The target was large ribosomal subunit protein uL6 from Arthropoda.

Target sequence: MKQIVTNQTVKIPEGLTVTVKSRLVTVKGPRGILKRSFKHLALDIRMVSPRLLKVEKWFGTKKELAAVRTVCSHIENMLKGVTKGYQYKMRAVYAHFPINCVITENNTVIEIRNFLGEKYIRRVKMAPGVTVTNSAKQKDELIIEGNSLEDVSRSAALIQQSTTVKNKDIRKFLDGLYVSEKTTVVQDDE

Starting minibinder: QSLEEIFDFFLENLKEQYKEIEILDEGMIYLNGEEVAYAIFRYKGKKYLLFFFENGRIYPKELQ

Backbone model:
């Protein structure tokens, strides 16, 4: 059975500007501008006021109504991204061969060396707007940062997948680079 | 970030990557003033003991 209407709102904090045109959402904040299209979804997105956004679906199936909630979450992530940013930390895990990570191309490419003692060098390019650096505070730790949660998460996933081993040897298949913390670039005061 | 939190993230990543992995036991132990994480897991019909150290070094061992 379809529900007559489902809607959900997103509050826009002061200092942020959100515009919507044909399900293209643009969010502007202190850290920059993010744009995301939701044209693939048959739902309505509009500004009720400068500080309130509404996502709405009339006569939706259960799946379509879940999309309303998902779109709202994505927009909230965009608001947080342009305000605080996203930071993923990753750790090298190894049994025998320490993993050597070299950052190149203005913090947009990571070269993964000595993985399982191999001479083959794995190269992973960050999504646009995402940077990678070696942590100054913690050996064998990477810091992946950006304004888009999806881009940061995808870039980290590609790094982790680059060291995926199909060999079932216990001394080999656990080695890799793994996400160890998900946080923001700008931390709230406690 | 505590070793326990790092290990929890590692195990979550591992289970997502290798869905056949079954965690049988996990915990923290203290050896000579050092905290060490461990897990006992089953993968492809075999049991393994895994020690996980703060610097990311691991020591996996097949049980039986």
């Amino acid at each position: 059975m379809k529900q007559i209407v489902t809607n959900q709102t997103v509050k826009i904090p002061e200092g942020l500007t959100v515009t919507v045109k044909s399900r293209l959402v643009t969010v502007k904040g202190p850290r920059g501008i993010l744009k995301r299209s939701f044209k693939h979804l048959a739902l309505d997105i509009r500004m009720v006021s400068p500080r309130l956004l509404k996502v709405e679906k009339w006569f939706g199936t259960k799946k379509e109504l879940a999309a309303v909630r998902t779109v709202c979450s994505h927009i909230e992530n965009m608001l947080k991204g342009v305000t605080k940013g996203y930071q993923y930390k990753m750790r090298a895990v190894y049994a025998h061969f320490p993993i050597n990570c070299v950052i190149t191309e203005n913090n947009t490419v990571i070269e993964i060396r000595n993985f399982l003692g191999e001479k083959y060098i794995r190269r992973v390019k960050m999504a646009p707007g995402v940077t990678v650096t070696n942590s100054a505070k913690q050996k064998d730790e990477l810091i992946i940062e950006g304004n888009s949660l999806e881009d940061v998460s995808r870039s980290a996933a590609l790094i982790q997948q680059s060291t995926t081993v199909k060999n079932k040897d216990i001394r080999k298949f656990l080695d890799g680079l793994y996400v160890s913390e998900k946080t923001t670039v700008v931390q709230d005061d406690e | 970030q505590s070793l326990e939190e790092i290990f929890d993230f590692f195990l979550e990543n591992l289970k997502e990557q290798y869905k056949e992995i079954e965690i049988l036991d996990e915990g923290m132990i203290y050896l000579n003033g050092e905290e060490v994480a461990y897990a006992i897991f089953r993968y492809k019909g075999k049991k393994y003991l895994l020690f996980f150290f703060e610097n990311g070094r691991i020591y996996p061992k097949e049980l039986q």

All structures and binding outcomes here were predicted from modeled complexes, not measured.

The first mutant combined p.Gln1Lys and p.Ile58Trp. Binder Gln1 had touched target Ser180 and Glu181, while Ile58, on strand 4, had paired backbones with target Tyr94 and rested against Val93, Ala95 and Leu174. Introduced into the template, at this point the starting design, the edits produced a large predicted loss in binding. No reliable pose emerged; tryptophan may have been too bulky beside the paired strands.

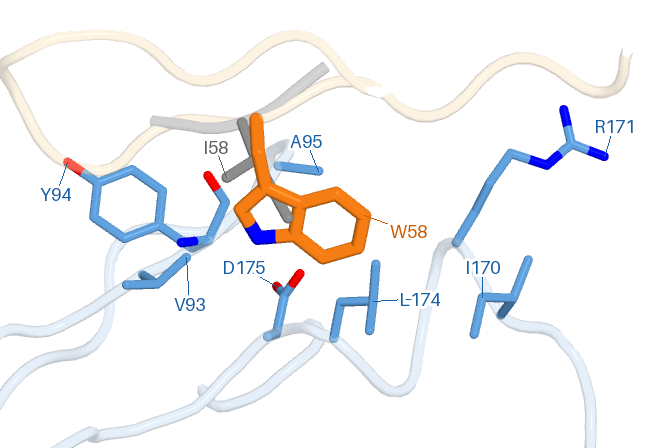
The p.Ile58Trp edit near target Val93, Tyr94 and Leu174, with the old side chain gray, the new orange and target residues blue. Dashes in these pictures mark polar contacts in a single prediction; the discussion ignores those that don't recur across predictions.

The edits p.Phe10Asp and p.Phe41Val replaced rings lying against target Val93 and Tyr178, and Ile170, respectively. Once they were made, the predicted interaction was severely undermined. The binder found no dependable placement, plausibly because aspartate brought charge to a nonpolar patch while valine shortened another contact.

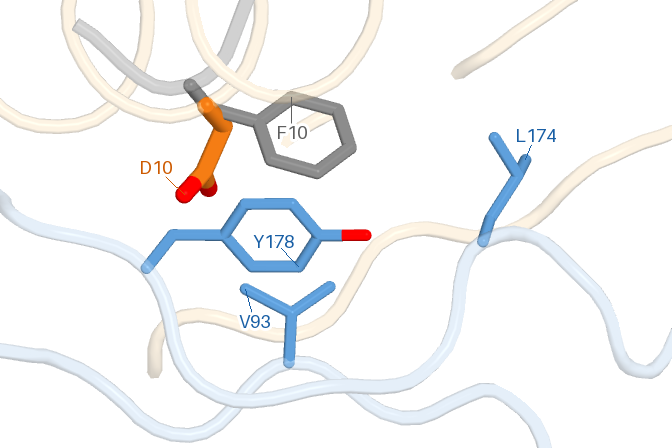
The p.Phe10Asp edit, overlaid on the template's pose, by target Val93 and Tyr178.

Next came p.Phe9His and p.Tyr43Arg. Phe9, on helix 1, had covered target Ser180 through Lys182, and Tyr43, on strand 2, had met target Phe173. This mutant was predicted to bind far worse. Its position was uncertain, and the more polar replacements probably weakened packing at either site.

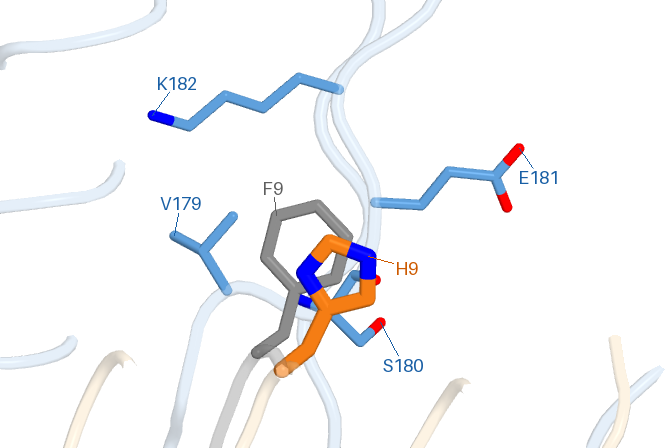
The p.Phe9His edit beside target Ser180, Glu181 and Lys182.

Another mutant carried p.Tyr48Asp, p.Arg57Val and p.Ile58Met. Tyr48 had touched target Ile170, while Arg57 and Ile58 had held target Tyr94 and Ala95. The computed consequence for complex formation was a loss. The binder docked differently: Asp48 and Val57 lacked stable contacts, and Met58 lay against target Arg91, Tyr178 and Ser180. The edits together apparently disfavored the original strand pairing.

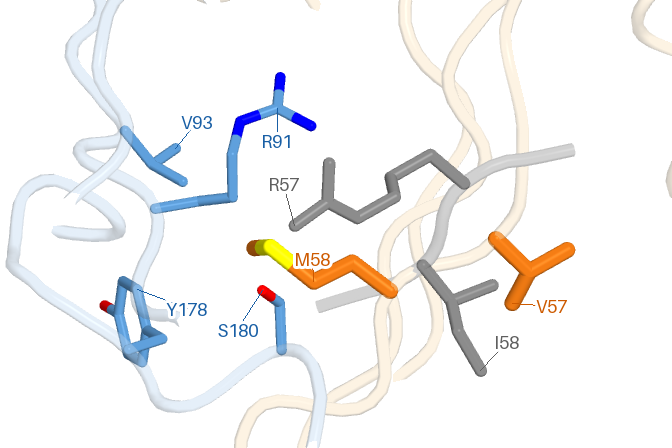
The p.Ile58Met and p.Arg57Val edits near target Arg91 and Tyr178, with the template overlaid on the mutant's pose.

The pair p.Tyr43Phe and p.Gly56Val altered a partner of target Phe173 and a glycine hydrogen-bonded through its backbone to target Tyr94. The prediction flagged a large possible affinity loss. No convincing complex formed. Since phenylalanine kept the ring, the likelier culprit was branched valine, which tolerates fewer backbone shapes than glycine.

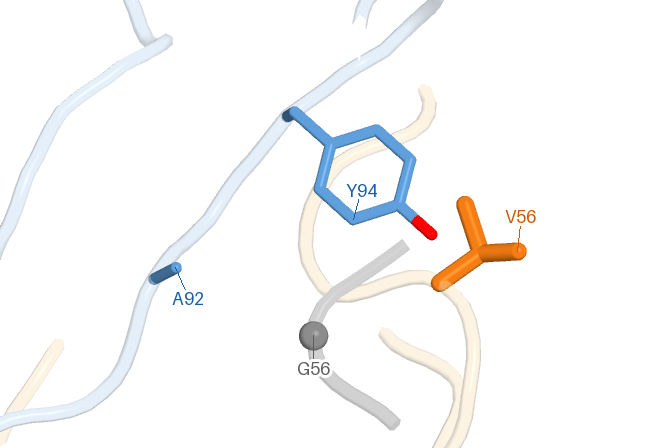
The p.Gly56Val edit, overlaid on the template's pose, by target Ala92 and Tyr94.

With p.Gln1Arg, p.Phe9Ala and p.Pro60Lys, the first two edits fell beside target Ser180 and Glu181, and the third where strand 4 had touched target Ile170. Upon these edits, the modeled complex formed less readily. Arg1 kept its contacts and Lys60 additionally reached target Arg171 and Leu174, but Ala9 retained only Ser180 and binder Arg57 released Ala95. Lost packing, or lysine's charge near Arg171, may have outweighed the additions.

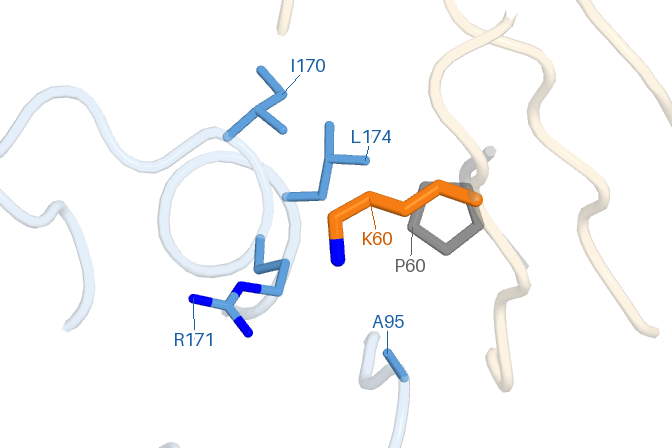
The p.Pro60Lys edit near target Ile170, Arg171 and Leu174.

The following mutant introduced p.Phe10Leu, p.Asn55Leu and p.Pro60Leu. Phe10 had bridged target Val93 and Tyr178, loop residue Asn55 had grazed Ala92, Tyr94 and Asp140, and Pro60 had met Ile170. In the template, these edits produced a predicted loss in binding. Leu55 stayed peripheral and Leu60 added target Arg171 and Leu174, but Leu10 missed Val93 and binder Tyr18 lost its hydrogen bonds. Leucine was perhaps too small for position 10.

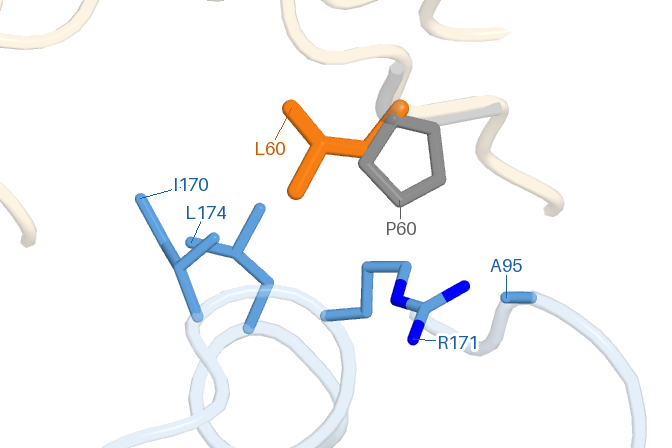
The p.Pro60Leu edit near target Ile170, Arg171 and Leu174.

The edits p.Phe9Lys and p.Phe10Ile replaced neighboring helix rings that had covered target Ser180 through Lys182, Val93 and Tyr178. Once they were made, the modeled interaction was greatly weakened. No pose was trustworthy. Lysine may have been repelled by target Lys182, and isoleucine offered less surface than a ring.

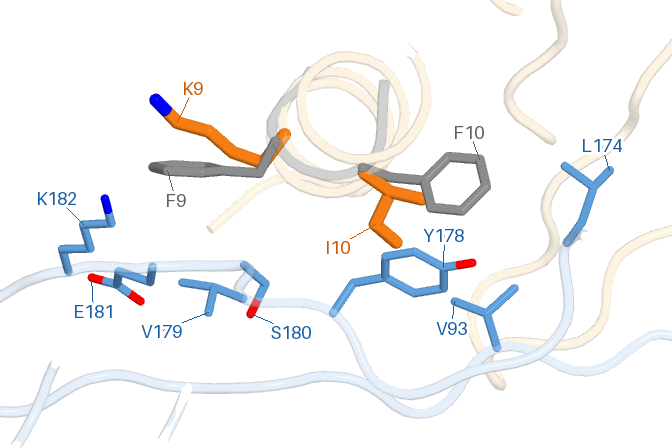
The p.Phe9Lys and p.Phe10Ile edits by target Val93, Tyr178 and Lys182.

In the mutant with p.Ile21Val, p.Tyr48Arg and p.Arg57Gln, the original residues had respectively brushed target Phe173, touched Ile170, and held Tyr94 and Ala95. It was predicted to bind worse. The binder shifted, leaving none of the replacements in lasting contact. Positions 48 and 57 had also changed in the earlier repositioned mutant, suggesting that one or both helped set the orientation.

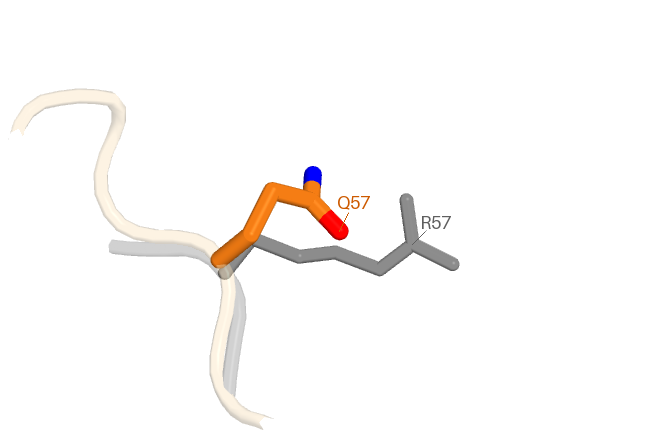
The p.Arg57Gln edit, with the template overlaid on the mutant's pose.

Next were p.Asn13Gln and p.Tyr18Arg. Asn13, on helix 1, had touched target Gln160 and Tyr178 and bonded to the Val179 backbone. Tyr18, in the following loop, had lain against target Phe173 and bonded to its backbone and that of Val165. The computed effect on complex formation was a large gain, and this mutant became the template. Gln13 kept the Val179 bond and added one to Gln160. Arg18 still lay against Phe173, but bonded to the Val165 and Asn167 backbones. Longer polar side chains probably reached these partners better, though neither edit was tested alone.

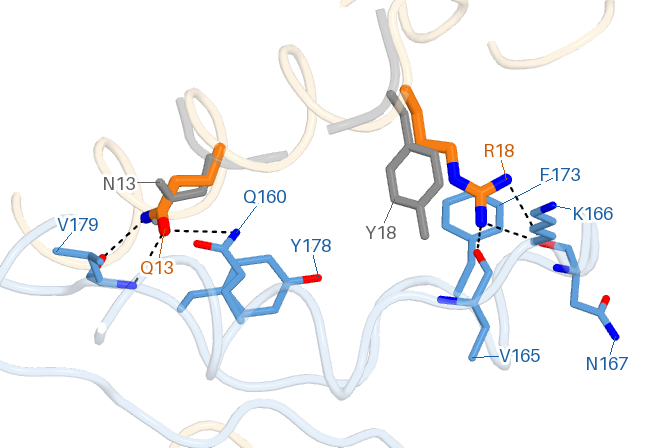
The p.Tyr18Arg and p.Asn13Gln edits among target Gln160, Val165, Asn167, Phe173 and Val179.

The pair p.Phe10Tyr and p.Asn55Ser changed the ring against target Val93 and Tyr178 and the loop residue skimming Ala92, Tyr94 and Asp140. The prediction pointed to a possible affinity gain, and both edits were carried forward. Tyr10 preserved the packing and bonded to the backbone of target Leu174, while Ser55 stayed marginal and binder Gln13 lost its Gln160 bond. A hydroxyl added without sacrificing the ring seemed the likelier benefit.

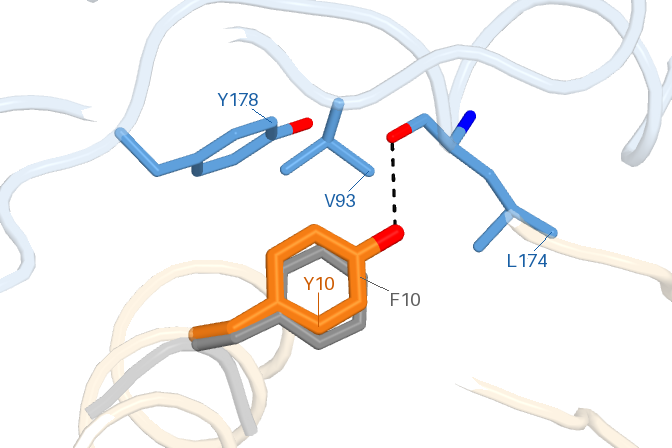
The p.Phe10Tyr edit by target Val93, Leu174 and Tyr178.

The edit p.Tyr10Phe removed that hydroxyl, while p.Gln17Ser shortened a helix residue bonded to target Thr164. Upon these edits, the complex was predicted to form less readily. Phe10 kept its packing without the Leu174 bond, and Ser17 had no stable partner. Either missing bond could have explained the decline.

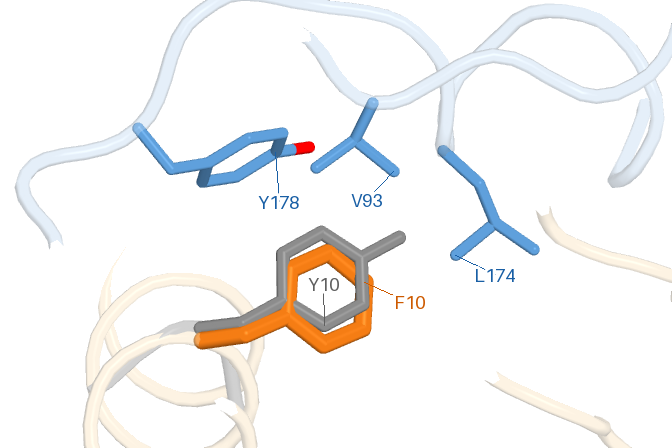
The p.Tyr10Phe edit by target Val93, Leu174 and Tyr178.

Then came p.Phe9Met, p.Gly56Asn and p.Pro60Val. In the template, Phe9 had touched target Ser180 and Lys182, Gly56 had paired with Tyr94, and Pro60 had rested on Leu174. Introduced together, the edits produced a predicted gain in binding, giving a new template. Met9 lay against target Val179 and Ser180. Asn56 kept the pairing, touched Val93, and bonded to Arg91 and the Asp140 backbone. Val60 added a backbone bond to target Arg171, plausibly using the amide hydrogen that proline lacks. Unlike valine, asparagine tolerates glycine-like backbone shapes, which may have suited position 56, but the credit could not be divided.

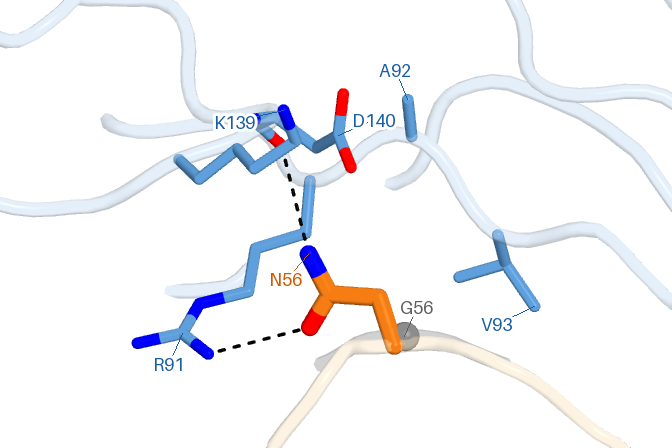
The p.Gly56Asn edit near target Arg91, Val93 and Asp140.

The edits p.Tyr10Ser, p.Phe41Thr and p.Phe52Ile removed rings that had met target Val93, Leu174 and Tyr178 (Tyr10), Ile170 (Phe41) and Val93 (Phe52, on strand 3). Once they were made, the predicted interaction was badly undermined. No credible pose remained, probably because the smaller residues stripped nonpolar surface from the interface and perhaps the binder's core.

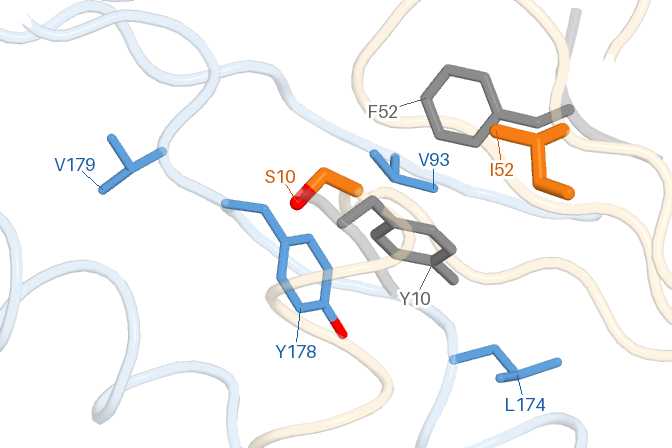
The p.Tyr10Ser and p.Phe52Ile edits, overlaid on the template's pose, by target Val93 and Tyr178.

Another mutant combined p.Gln1Leu, p.Tyr10Glu and p.Leu14Tyr. Gln1 had touched target Glu181, while Tyr10 and Leu14 had shared target Leu174 and Tyr178. It was predicted to bind far worse, and no placement was reliable. Glutamate likely suited this nonpolar patch as poorly as aspartate, and Tyr14 may have crowded it.

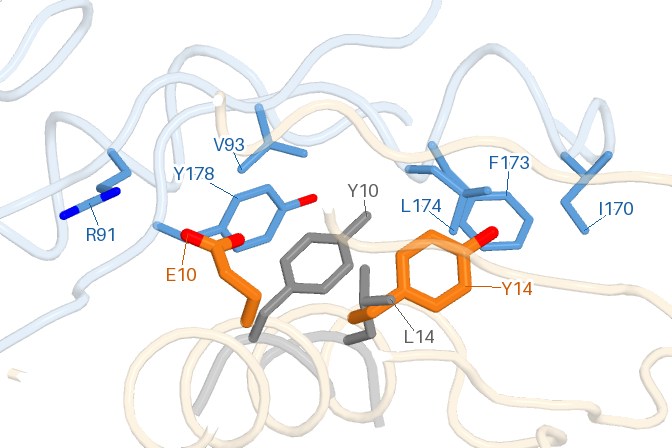
The p.Tyr10Glu and p.Leu14Tyr edits, overlaid on the template's pose, near target Leu174 and Tyr178.

The pair p.Ile6Leu and p.Phe52Val changed a helix residue against target Arg91 and Ser180 and the ring against Val93. The computed consequence was a large loss in complex formation, with no secure pose. As leucine was the milder change, removal of the ring seemed the likelier cause.

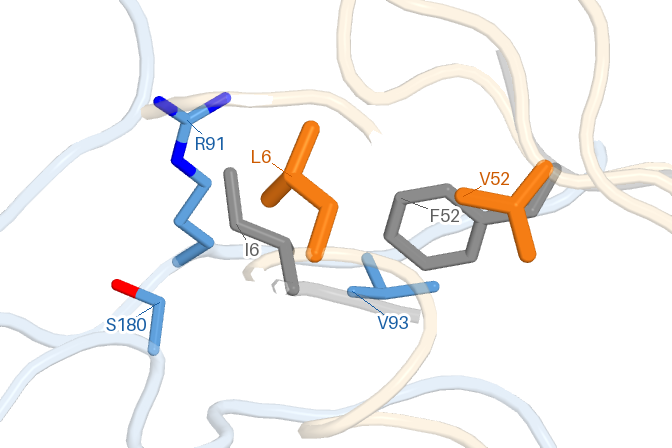
The p.Ile6Leu and p.Phe52Val edits, overlaid on the template's pose, by target Arg91, Val93 and Ser180.

The edits p.Gln1Lys and p.Ile21Trp affected loop residues touching target Glu181 and Phe173, respectively. The prediction flagged a possible affinity loss. Lys1 kept its contact and Trp21 additionally reached target Leu174, but binder Arg18 lost its Asn167 bond. The bulky ring may have disturbed that loop.

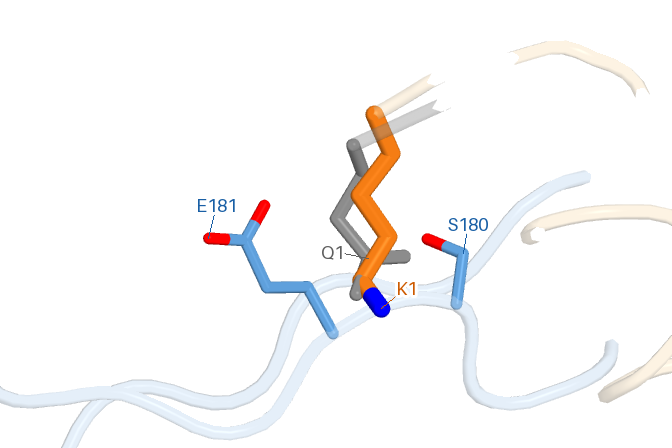
The p.Gln1Lys edit beside target Ser180 and Glu181.

With p.Leu14Val and p.Ile58Met, the old residues had touched target Leu174 and Tyr178, and Val93 through Ala95 plus Leu174, respectively. Upon these edits, the modeled complex formed less readily. Both replacements kept their partners and Met58 added target Asp175, while binder Gln13 lost its Gln160 bond. These small contact changes did not clearly explain the result.

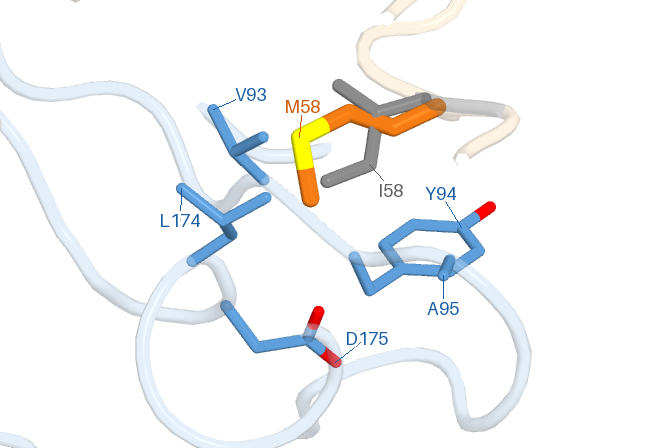
The p.Ile58Met edit near target Val93, Tyr94, Leu174 and Asp175.

The best design carried p.Phe9Met, p.Phe10Tyr, p.Asn13Gln, p.Tyr18Arg, p.Asn55Ser, p.Gly56Asn and p.Pro60Val. It had a confidently modeled interface and was predicted to bind far better than the starting design.

Final sequence: QSLEEIFDMYLEQLKEQRKEIEILDEGMIYLNGEEVAYAIFRYKGKKYLLFFFESNRIYVKELQ

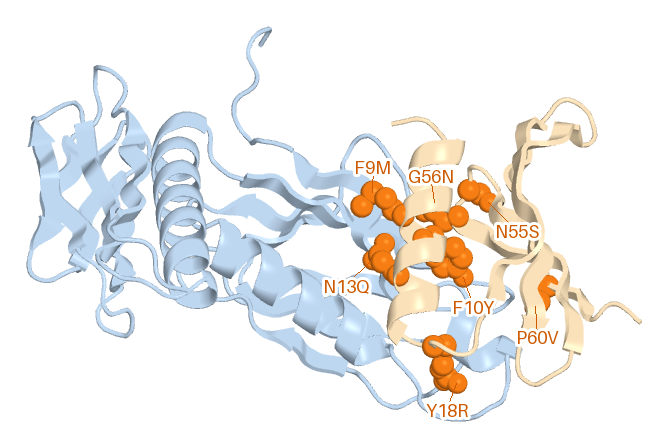
The final complex, with the target pale blue, the binder pale orange and side chains differing from the start as orange spheres.

The predictions favored a binder that covered target Val93, Ile170, Phe173, Leu174 and Tyr178 with nonpolar side chains while pairing a strand with Tyr94. On the binder, that meant tyrosine at 10, rings at 41, 43, 48 and 52, leucine at 14, isoleucine at 6, 21 and 58, and methionine at 9. Around this patch, they favored hydrogen bonds: Gln13 to target Gln160 and Val179, Arg18 to Val165 and Asn167, Asn56 to Arg91 and Asp140, Arg57 to Ala95, and the Val60 backbone to Arg171.

Although edits were only tested in combination, the predictions argued against acidic or smaller residues at binder position 10, removing the sheet's rings, valine at 56 and tryptophan at 21 or 58. Touching more target residues was not enough by itself; the favored mutants added hydrogen bonds while preserving the central packing.